# Refining a minibinder against a Listeria acetyltransferase

The target is ribosomal-protein-S5-alanine N-acetyltransferase from Listeria.

Target sequence: MKPLETKRLLLIEYTFEMIEATIKGISELEKVTGYDVSEDWPGIDFFFYLPYVLENVKNKPEMTKWTRLVVLKEEGIVIGEIGGQGNPDETGEIELGYSIVTDYQGHGYMKEALSGMIEWLLKQKKIKRIFARSFEQNTASIQVLKGTGFIYQEGHDEMQLGGKITLWELENK

Starting binder, the first template: SVKYSTEAIQDFLFRNRGHPRFRELLRLMRSLELSFEDVRRVLDIIMEDPSKLSEIIEILKKLAQ

Backbone model:
Amino acid sequence: MKPLETKRLLLIEYTFEMIEATIKGISELEKVTGYDVSEDWPGIDFFFYLPYVLENVKNKPEMTKWTRLVVLKEEGIVIGEIGGQGNPDETGEIELGYSIVTDYQGHGYMKEALSGMIEWLLKQKKIKRIFARSFEQNTASIQVLKGTGFIYQEGHDEMQLGGKITLWELENK
Amino acid sequence: SVKYSTEAIQDFLFRNRGHPRFRELLRLMRSLELSFEDVRRVLDIIMEDPSKLSEIIEILKKLAQ
Repeated sequence: MKPLETKRLLLIEYTFEMIEATIKGISELEKVTGYDVSEDWPGIDFFFYLPYVLENVKNKPEMTKWTRLVVLKEEGIVIGEIGGQGNPDETGEIELGYSIVTDYQGHGYMKEALSGMIEWLLKQKKIKRIFARSFEQNTASIQVLKGTGFIYQEGHDEMQLGGKITLWELENK
Repeated sequence: SVKYSTEAIQDFLFRNRGHPRFRELLRLMRSLELSFEDVRRVLDIIMEDPSKLSEIIEILKKLAQ
């Protein structure tokens, strides 16, 4: 797929080959993409997730269109990911997840990446619902959701492993 | 005993991203270099009985020492 471009970022499709390379190591991903990769990427939340993503993509290769690597153009470096969970091709619903490595946080990159991804998602006719979940104590994530047009859904808080998860829906689905 | 599907484990990992105690578990498993099968076994246990999270963390901490 064509990269999505924002002011400072490229959002490139996270292909099967790239997922496979990431599992092998940062150097392999650098070879496959031609970009540098931040040393702290993938973060711990994403590290154990990738082998399951790879297994599912083997069965449904089209699922890679819903997840993108975040590249900082000026430095030519992968700094994070943004992507969807669920089965959007069948349900029309996508739950967004995202991360930017620690050294690149605090520069508005996460908000910029999420805005670019949302713009693309809203053009996809099959997408009917865009939502996100965040633990209530994750104030950085919540500020990004507020800043990109997500609306908190009162009465839909869930408890997970003893933590409270908040639900956020995008206003213009 | 209970073995969850790949999709169920994927959803569980995604849903619990950012949870401080769950991250602690993940960091311990990474530092201990647990095999893919052992990681899956641990996740199956916690998905079946979430109250075991703290006990498993303590067990893994002892192994990491």

All structures and binding outcomes here are computed predictions, untested by experiment.

## Step 1: F12P+V39T

Binder Phe12, in helix 1, rests against target Leu161, and Val39, in helix 3, meets target Phe48. As a result of F12P+V39T, predicted affinity decreases sharply.

Thr39 still reaches Phe48, but Pro12 has no stable partner. The binder shifts, and its Thr6 leaves target Tyr52 and Glu55. Proline may distort the helix, though the two replacements cannot be separated.

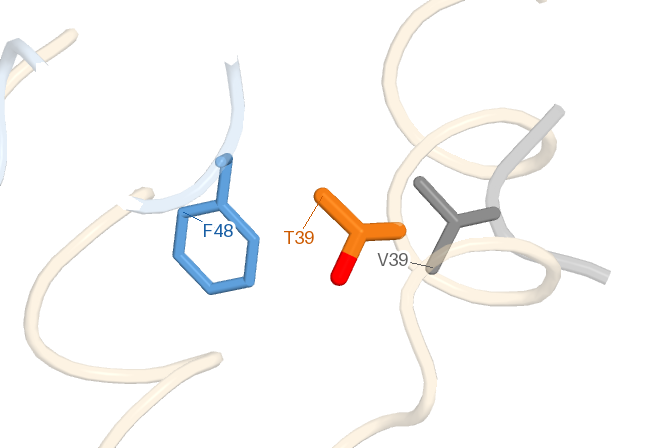
V39T beside target Phe48, with the old side chain gray, the new one orange and target residues blue. The close-ups each come from a single predicted structure, whose polar contacts are dashed; the text counts only contacts that most of the models share.

## Step 2: L53M

Binder Leu53, in helix 4, touches target Leu161. Carrying L53M, the modelled complex appears about as stable as the template's.

Methionine keeps the contact, suggesting that either flexible, nonpolar side chain serves. The template is unchanged.

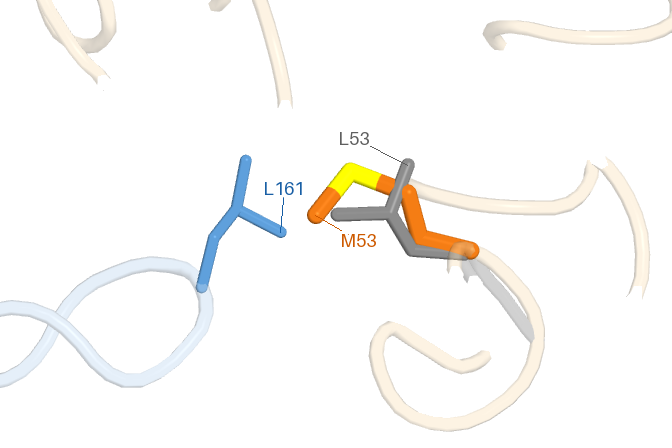
L53M beside target Leu161.

## Step 3: G18R

Gly18, in the binder's first loop, hydrogen-bonds through its backbone to target Asp45. Relative to the template, G18R is predicted to leave complex formation essentially unaffected.

Arg18 forms a salt bridge with Asp45 and bonds to the backbone of target Tyr98. Meanwhile, binder Arg23 loses its packing against target Ile44 and Asp45, so gains and losses may cancel. Glycine stays.

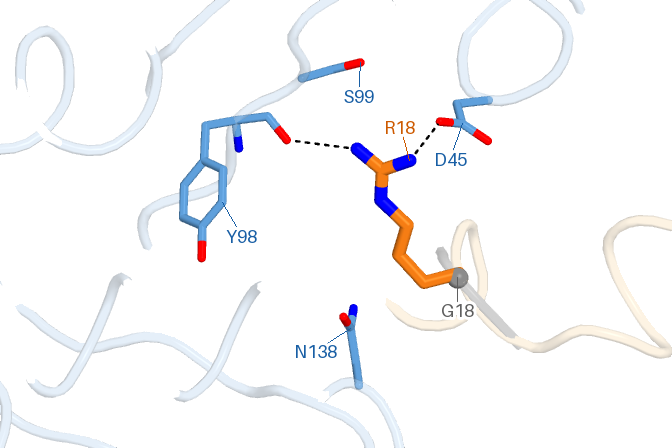
G18R with target Asp45, Tyr98, Ser99 and Asn138.

## Step 4: F14L

Binder Phe14, in helix 1, lies across target Tyr49, Gln85, Glu95 and Gly97. The predicted interaction of the F14L variant keeps roughly the template's strength.

The smaller leucine reaches only Gln85 and Glu95, so the ring's extra coverage seems dispensable. With nothing gained, the template stands.

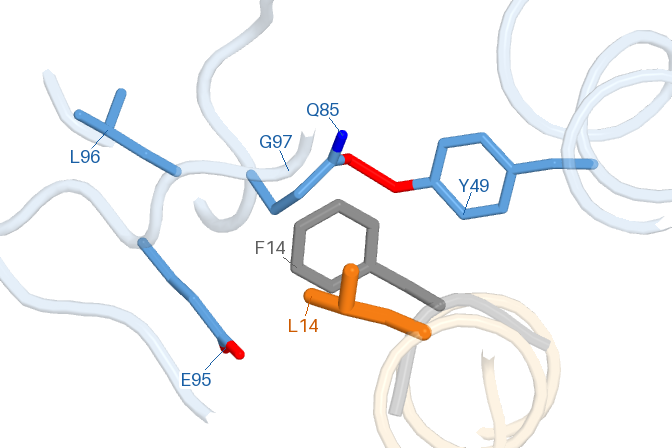
F14L with target Tyr49, Gln85, Glu95 and Gly97.

## Step 5: F12D+F14H

Both replacements fall in binder helix 1, where Phe12 meets target Leu161 and Phe14 covers the patch around target Gln85. The variant is expected to bind less tightly than the template and is set aside.

Asp12 hydrogen-bonds to target Gln160, and His14 to target Glu95, but their contacts with Leu161 and Tyr49 disappear. Polar groups are costly to strip of water, and the new bonds may not repay that cost. Either replacement could be responsible.

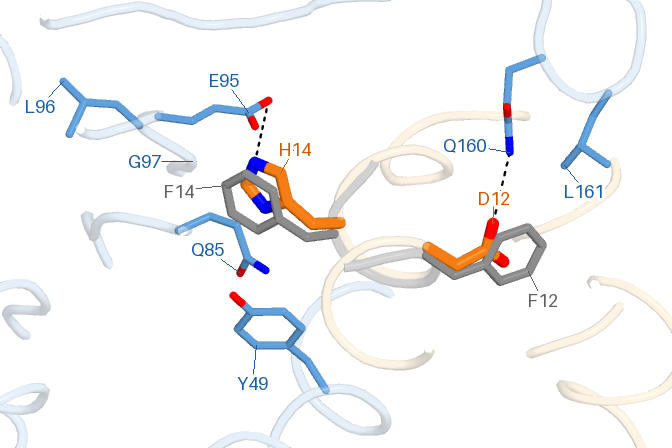
F12D+F14H with target Tyr49, Gln85, Glu95, Gln160 and Leu161.

## Step 6: L13K+L43I

Binder Leu13, in helix 1, nestles against target Tyr49 and Tyr52, while Leu43, in helix 3, grazes Tyr52. With L13K+L43I, the binder is predicted to hold the target far more loosely.

Lys13 trades both tyrosines for a hydrogen bond to the backbone of target Phe48, Ile43 makes no lasting contact, and the binder changes position. A charge probably suits this aromatic surface poorly, although L43I may contribute. Neither is kept.

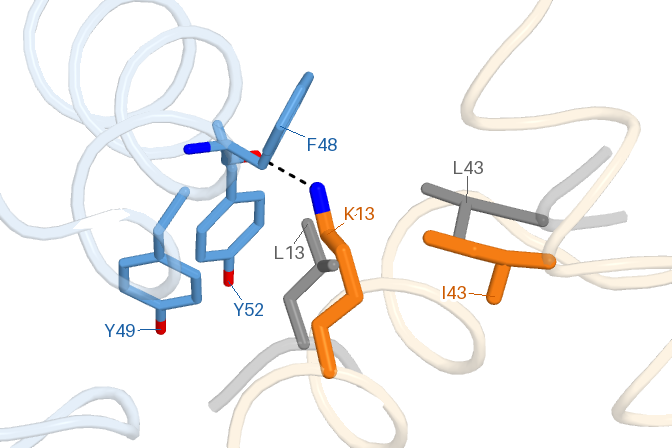
L13K+L43I with target Phe48, Tyr49 and Tyr52.

## Step 7: L26M+M29T

In binder helix 2, Leu26 contacts target Ile44 and Phe48, and Met29 brushes Phe48. After L26M+M29T, computed affinity holds about steady.

Met26 keeps both partners and Thr29 remains marginal. Methionine plausibly supplies a nonpolar surface much like leucine's. The template stays.

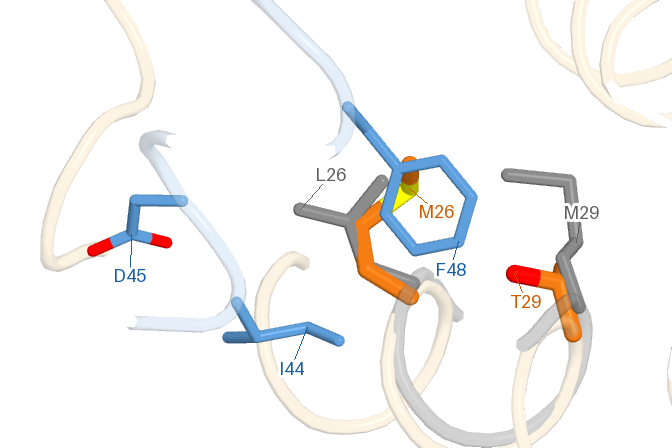
L26M+M29T with target Ile44, Asp45 and Phe48.

## Step 8: F14L+R30K

The replacement of binder Phe14, by target Tyr49 and Gln85, returns with one at Arg30, which extends from helix 2 over target Ile44, Phe47 and Phe48. The modelled complex appears about as stable as the template's.

Leu14 again covers less, while Lys30 retains arginine's partners, probably because both offer a long hydrocarbon stem. The pair is not adopted.

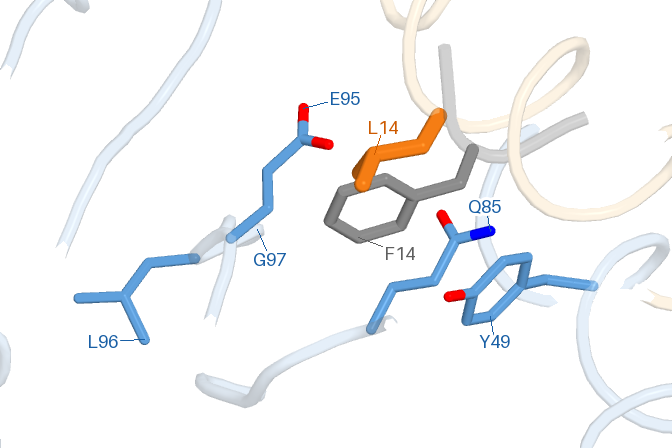
F14L with target Tyr49, Gln85, Glu95 and Gly97.

## Step 9: F22R

Binder Phe22, in helix 2, leans on target Leu161. Relative to the template, F22R is predicted to strongly disfavor complex formation.

Arg22 abandons Leu161 for a salt bridge with target Asp45. The likely problem is a charge in a position suited to nonpolar packing, which the salt bridge does not offset. Phenylalanine stays.

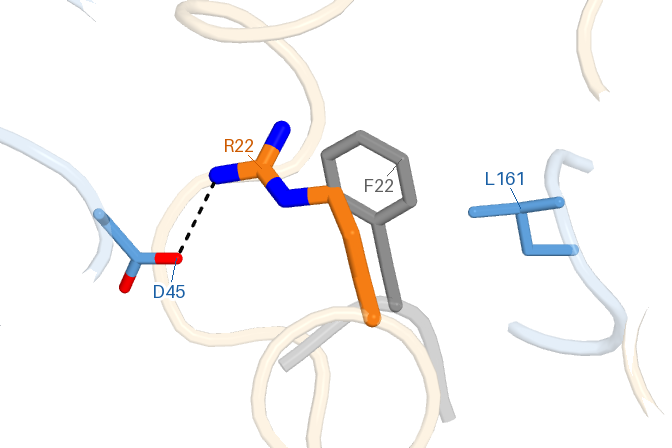
F22R with target Asp45 and Leu161.

## Step 10: T6D+R30K

Binder Thr6, early in helix 1, touches target Tyr52 and hydrogen-bonds to target Glu55. Binder Arg30 spans target Ile44, Phe47 and Phe48. The predicted interaction of the T6D+R30K variant gains strength, and it becomes the template.

Asp6 keeps only Tyr52, Lys30 preserves its predecessor's contacts, and binder Leu13 now also reaches Phe48. Aspartate often stabilizes the start of a helix, which might help. R30K brought no gain alongside F14L, but neither replacement is tried alone, so the credit belongs to the pair.

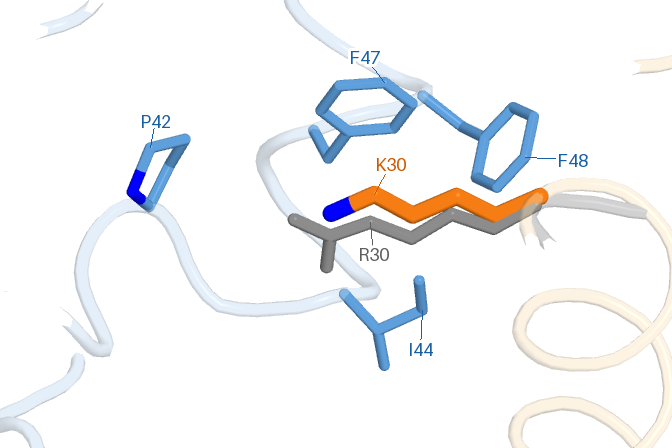
R30K with target Pro42, Ile44, Phe47 and Phe48.

## Step 11: P50Q

Binder Pro50, in helix 4, only skims target Leu161. The P50Q variant is expected to bind about as well as the template.

Gln50 settles against Leu161 and hydrogen-bonds to its backbone and to target Gln160. These bonds may merely replace bonds to water. Proline is retained.

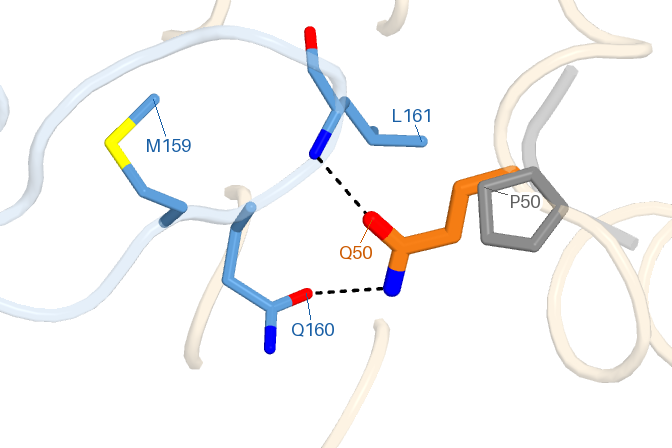
P50Q with target Met159, Gln160 and Leu161.

## Step 12: H19F+F22L

Binder loop residue His19 touches target Phe135 and Leu161, bonding to the latter's backbone. Binder Phe22 also meets Leu161. With H19F+F22L, predicted binding is much like the template's, so the pair is left behind.

Phe19 loses the hydrogen bond but adds target Gly162, and Leu22 hardly reaches Leu161. Unlike arginine, leucine keeps position 22 nonpolar, which may explain the tolerance, though Phe19 could be compensating.

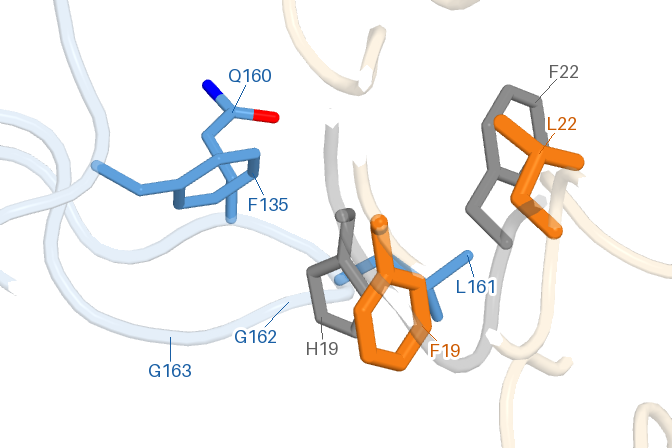
H19F+F22L with target Phe135, Leu161 and Gly162.

## Step 13: Q10M+K30Y

Binder Gln10, in helix 1, hydrogen-bonds to target Tyr49, Asn56 and Gln85 and lies against Tyr52. Binder Lys30 covers target Ile44, Phe47 and Phe48. Following Q10M+K30Y, predicted affinity holds, as does the template.

Met10 gives up the hydrogen bonds but touches target Tyr49, Tyr52 and Val53, while Tyr30 keeps lysine's partners. Packing may matter more than polarity at both sites.

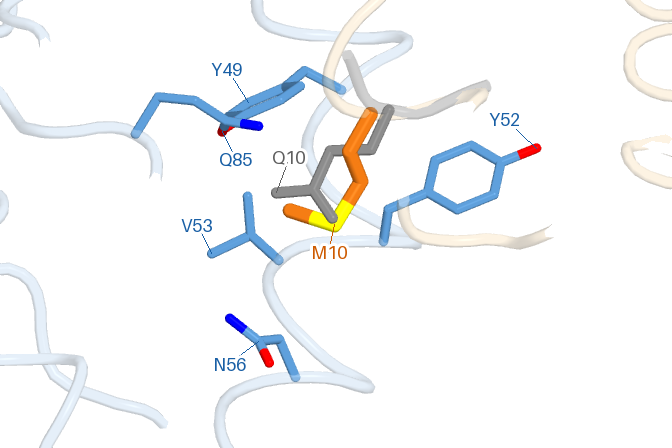
Q10M with target Tyr49, Tyr52, Val53, Asn56 and Gln85.

## Step 14: D11N+R15Y

In binder helix 1, Asp11 has slight contact with target Gln85. Binder Arg15 pairs with target Glu158 and touches Gln160 and Ile165, but sits near the target's positive Arg133. Carrying D11N+R15Y, the modelled complex appears about as stable as the template's.

Asn11 bonds to Gln85 as binder Gln10 releases it, and Tyr15 rests against Arg133. Removing both a repulsion and a salt bridge may be an even trade. Neither replacement is kept.

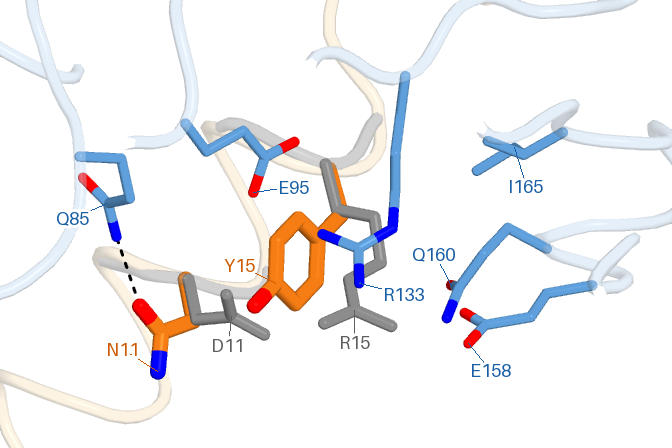
D11N+R15Y with target Gln85, Arg133, Glu158 and Gln160.

## Step 15: L13F

In this template, binder Leu13 sits among target Phe48, Tyr49 and Tyr52. L13F is predicted to disfavor complex formation, so leucine stays.

Phe13 has the same partners, but binder Gln10 loses its hydrogen bonds to target Tyr49 and Gln85. Such losses have been tolerated in other variants, so the contacts alone do not explain the result. The rigid ring may fit this space less well.

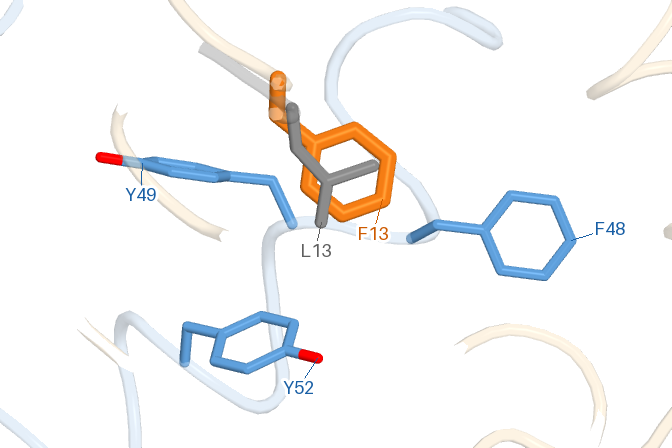
L13F with target Phe48, Tyr49 and Tyr52.

## Step 16: R17K

Binder loop residue Arg17 touches target Asp45 and bonds to the backbones of target Leu96 and Arg133. The computed interaction of the R17K variant keeps about the template's strength.

Lys17 instead meets target Asp45 and Phe46 and forms a salt bridge with target Glu81, while binder Gln10 loses its hydrogen bonds. Either positive side chain seems able to find partners in this acidic area. Arginine remains.

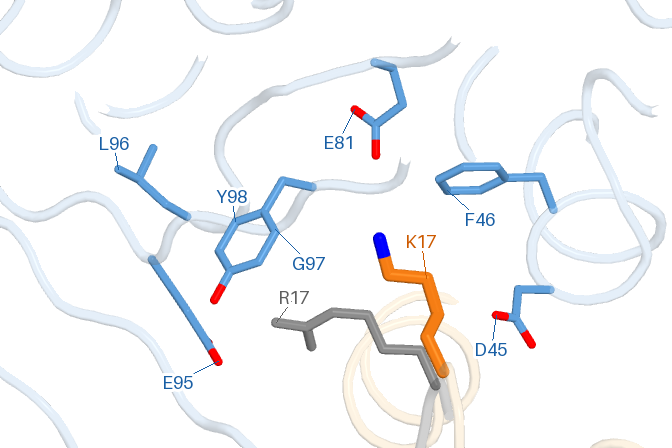
R17K with target Asp45, Phe46, Glu81 and Leu96.

## Step 17: F36H

Binder Phe36, in helix 3, presses against target Pro51 and Tyr52. The F36H variant is expected to bind more tightly than the template, and takes its place.

His36 only grazes Tyr52 and no new contact appears, so the contacts do not account for the gain. A smaller, more polar ring may sit more comfortably at what seems to be the interface's edge.

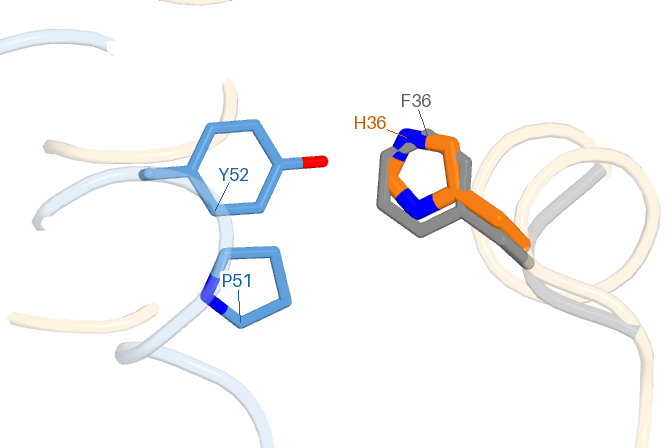
F36H with target Pro51 and Tyr52.

## Step 18: L13A+L26F

Binder Leu13 meets target Phe48, Tyr49 and Tyr52, and binder Leu26 meets target Ile44 and Phe48. With L13A+L26F, predicted binding is far looser, and the pair is dropped.

Ala13 reaches only Tyr49. Phe26 adds target Asp45, while binder Arg23 leaves Ile44 and Met29 leaves Phe48. A gap at position 13 would fit that site's earlier sensitivity, but crowding at 26 may also count.

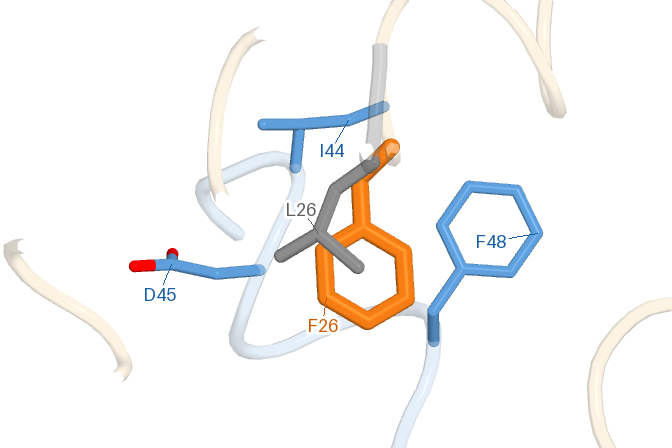
L26F with target Ile44, Asp45 and Phe48.

## Step 19: Q10E

Binder Gln10 hydrogen-bonds to target Tyr49, Asn56 and Gln85 and touches Tyr52. As a result of Q10E, predicted affinity is little changed.

Glu10 keeps every partner except Gln85, probably because its shape is so similar. The template stands.

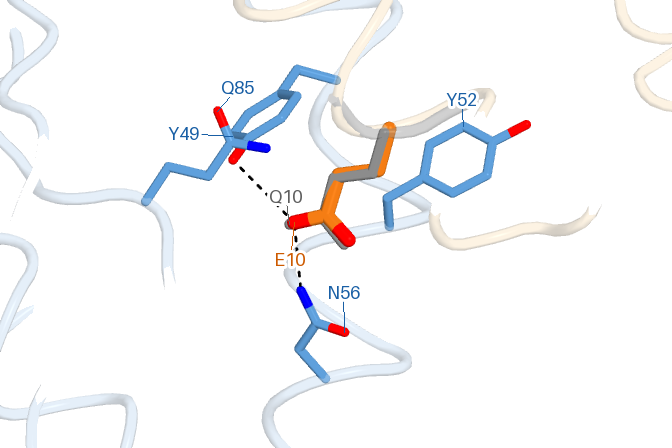
Q10E with target Tyr49, Tyr52, Asn56 and Gln85.

## The resulting design

The best design carries T6D+R30K+F36H. Its interface is modelled with confidence, and it is predicted to bind far better than the starting binder.

Final sequence: SVKYSDEAIQDFLFRNRGHPRFRELLRLMKSLELSHEDVRRVLDIIMEDPSKLSEIIEILKKLAQ

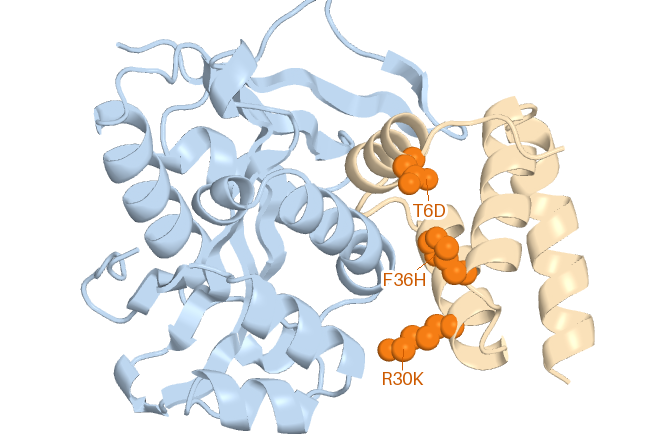
The final complex, with the target pale blue, the binder pale orange and the side chains that differ from the start as orange spheres.

## What this target wants

The predictions favor nonpolar coverage of two target regions. The first is the helical surface of Ile44, Phe47, Phe48, Tyr49 and Tyr52. Here binder position 13 does best with leucine: phenylalanine weakens predicted binding, as do pairs containing lysine or alanine. Position 26 accepts leucine or methionine, and position 30 a long or aromatic side chain.

The second is target Leu161, surrounded by binder positions 12, 19, 22 and 53. The models favor phenylalanine at 12, a ring at 19 and nonpolar residues at 22 and 53. Avoid arginine at 22, and be wary of proline or aspartate at 12, though each was tried only in a pair.

Binder positions 10, 14, 15, 17 and 18 allow more variety, and added hydrogen bonds or salt bridges bring no clear predicted gain. The improvements come instead from Asp6 together with Lys30, and from His36, none of which adds a target partner of its own. The predictions favor keeping these while preserving the nonpolar packing, and disfavor trading that packing for a charge.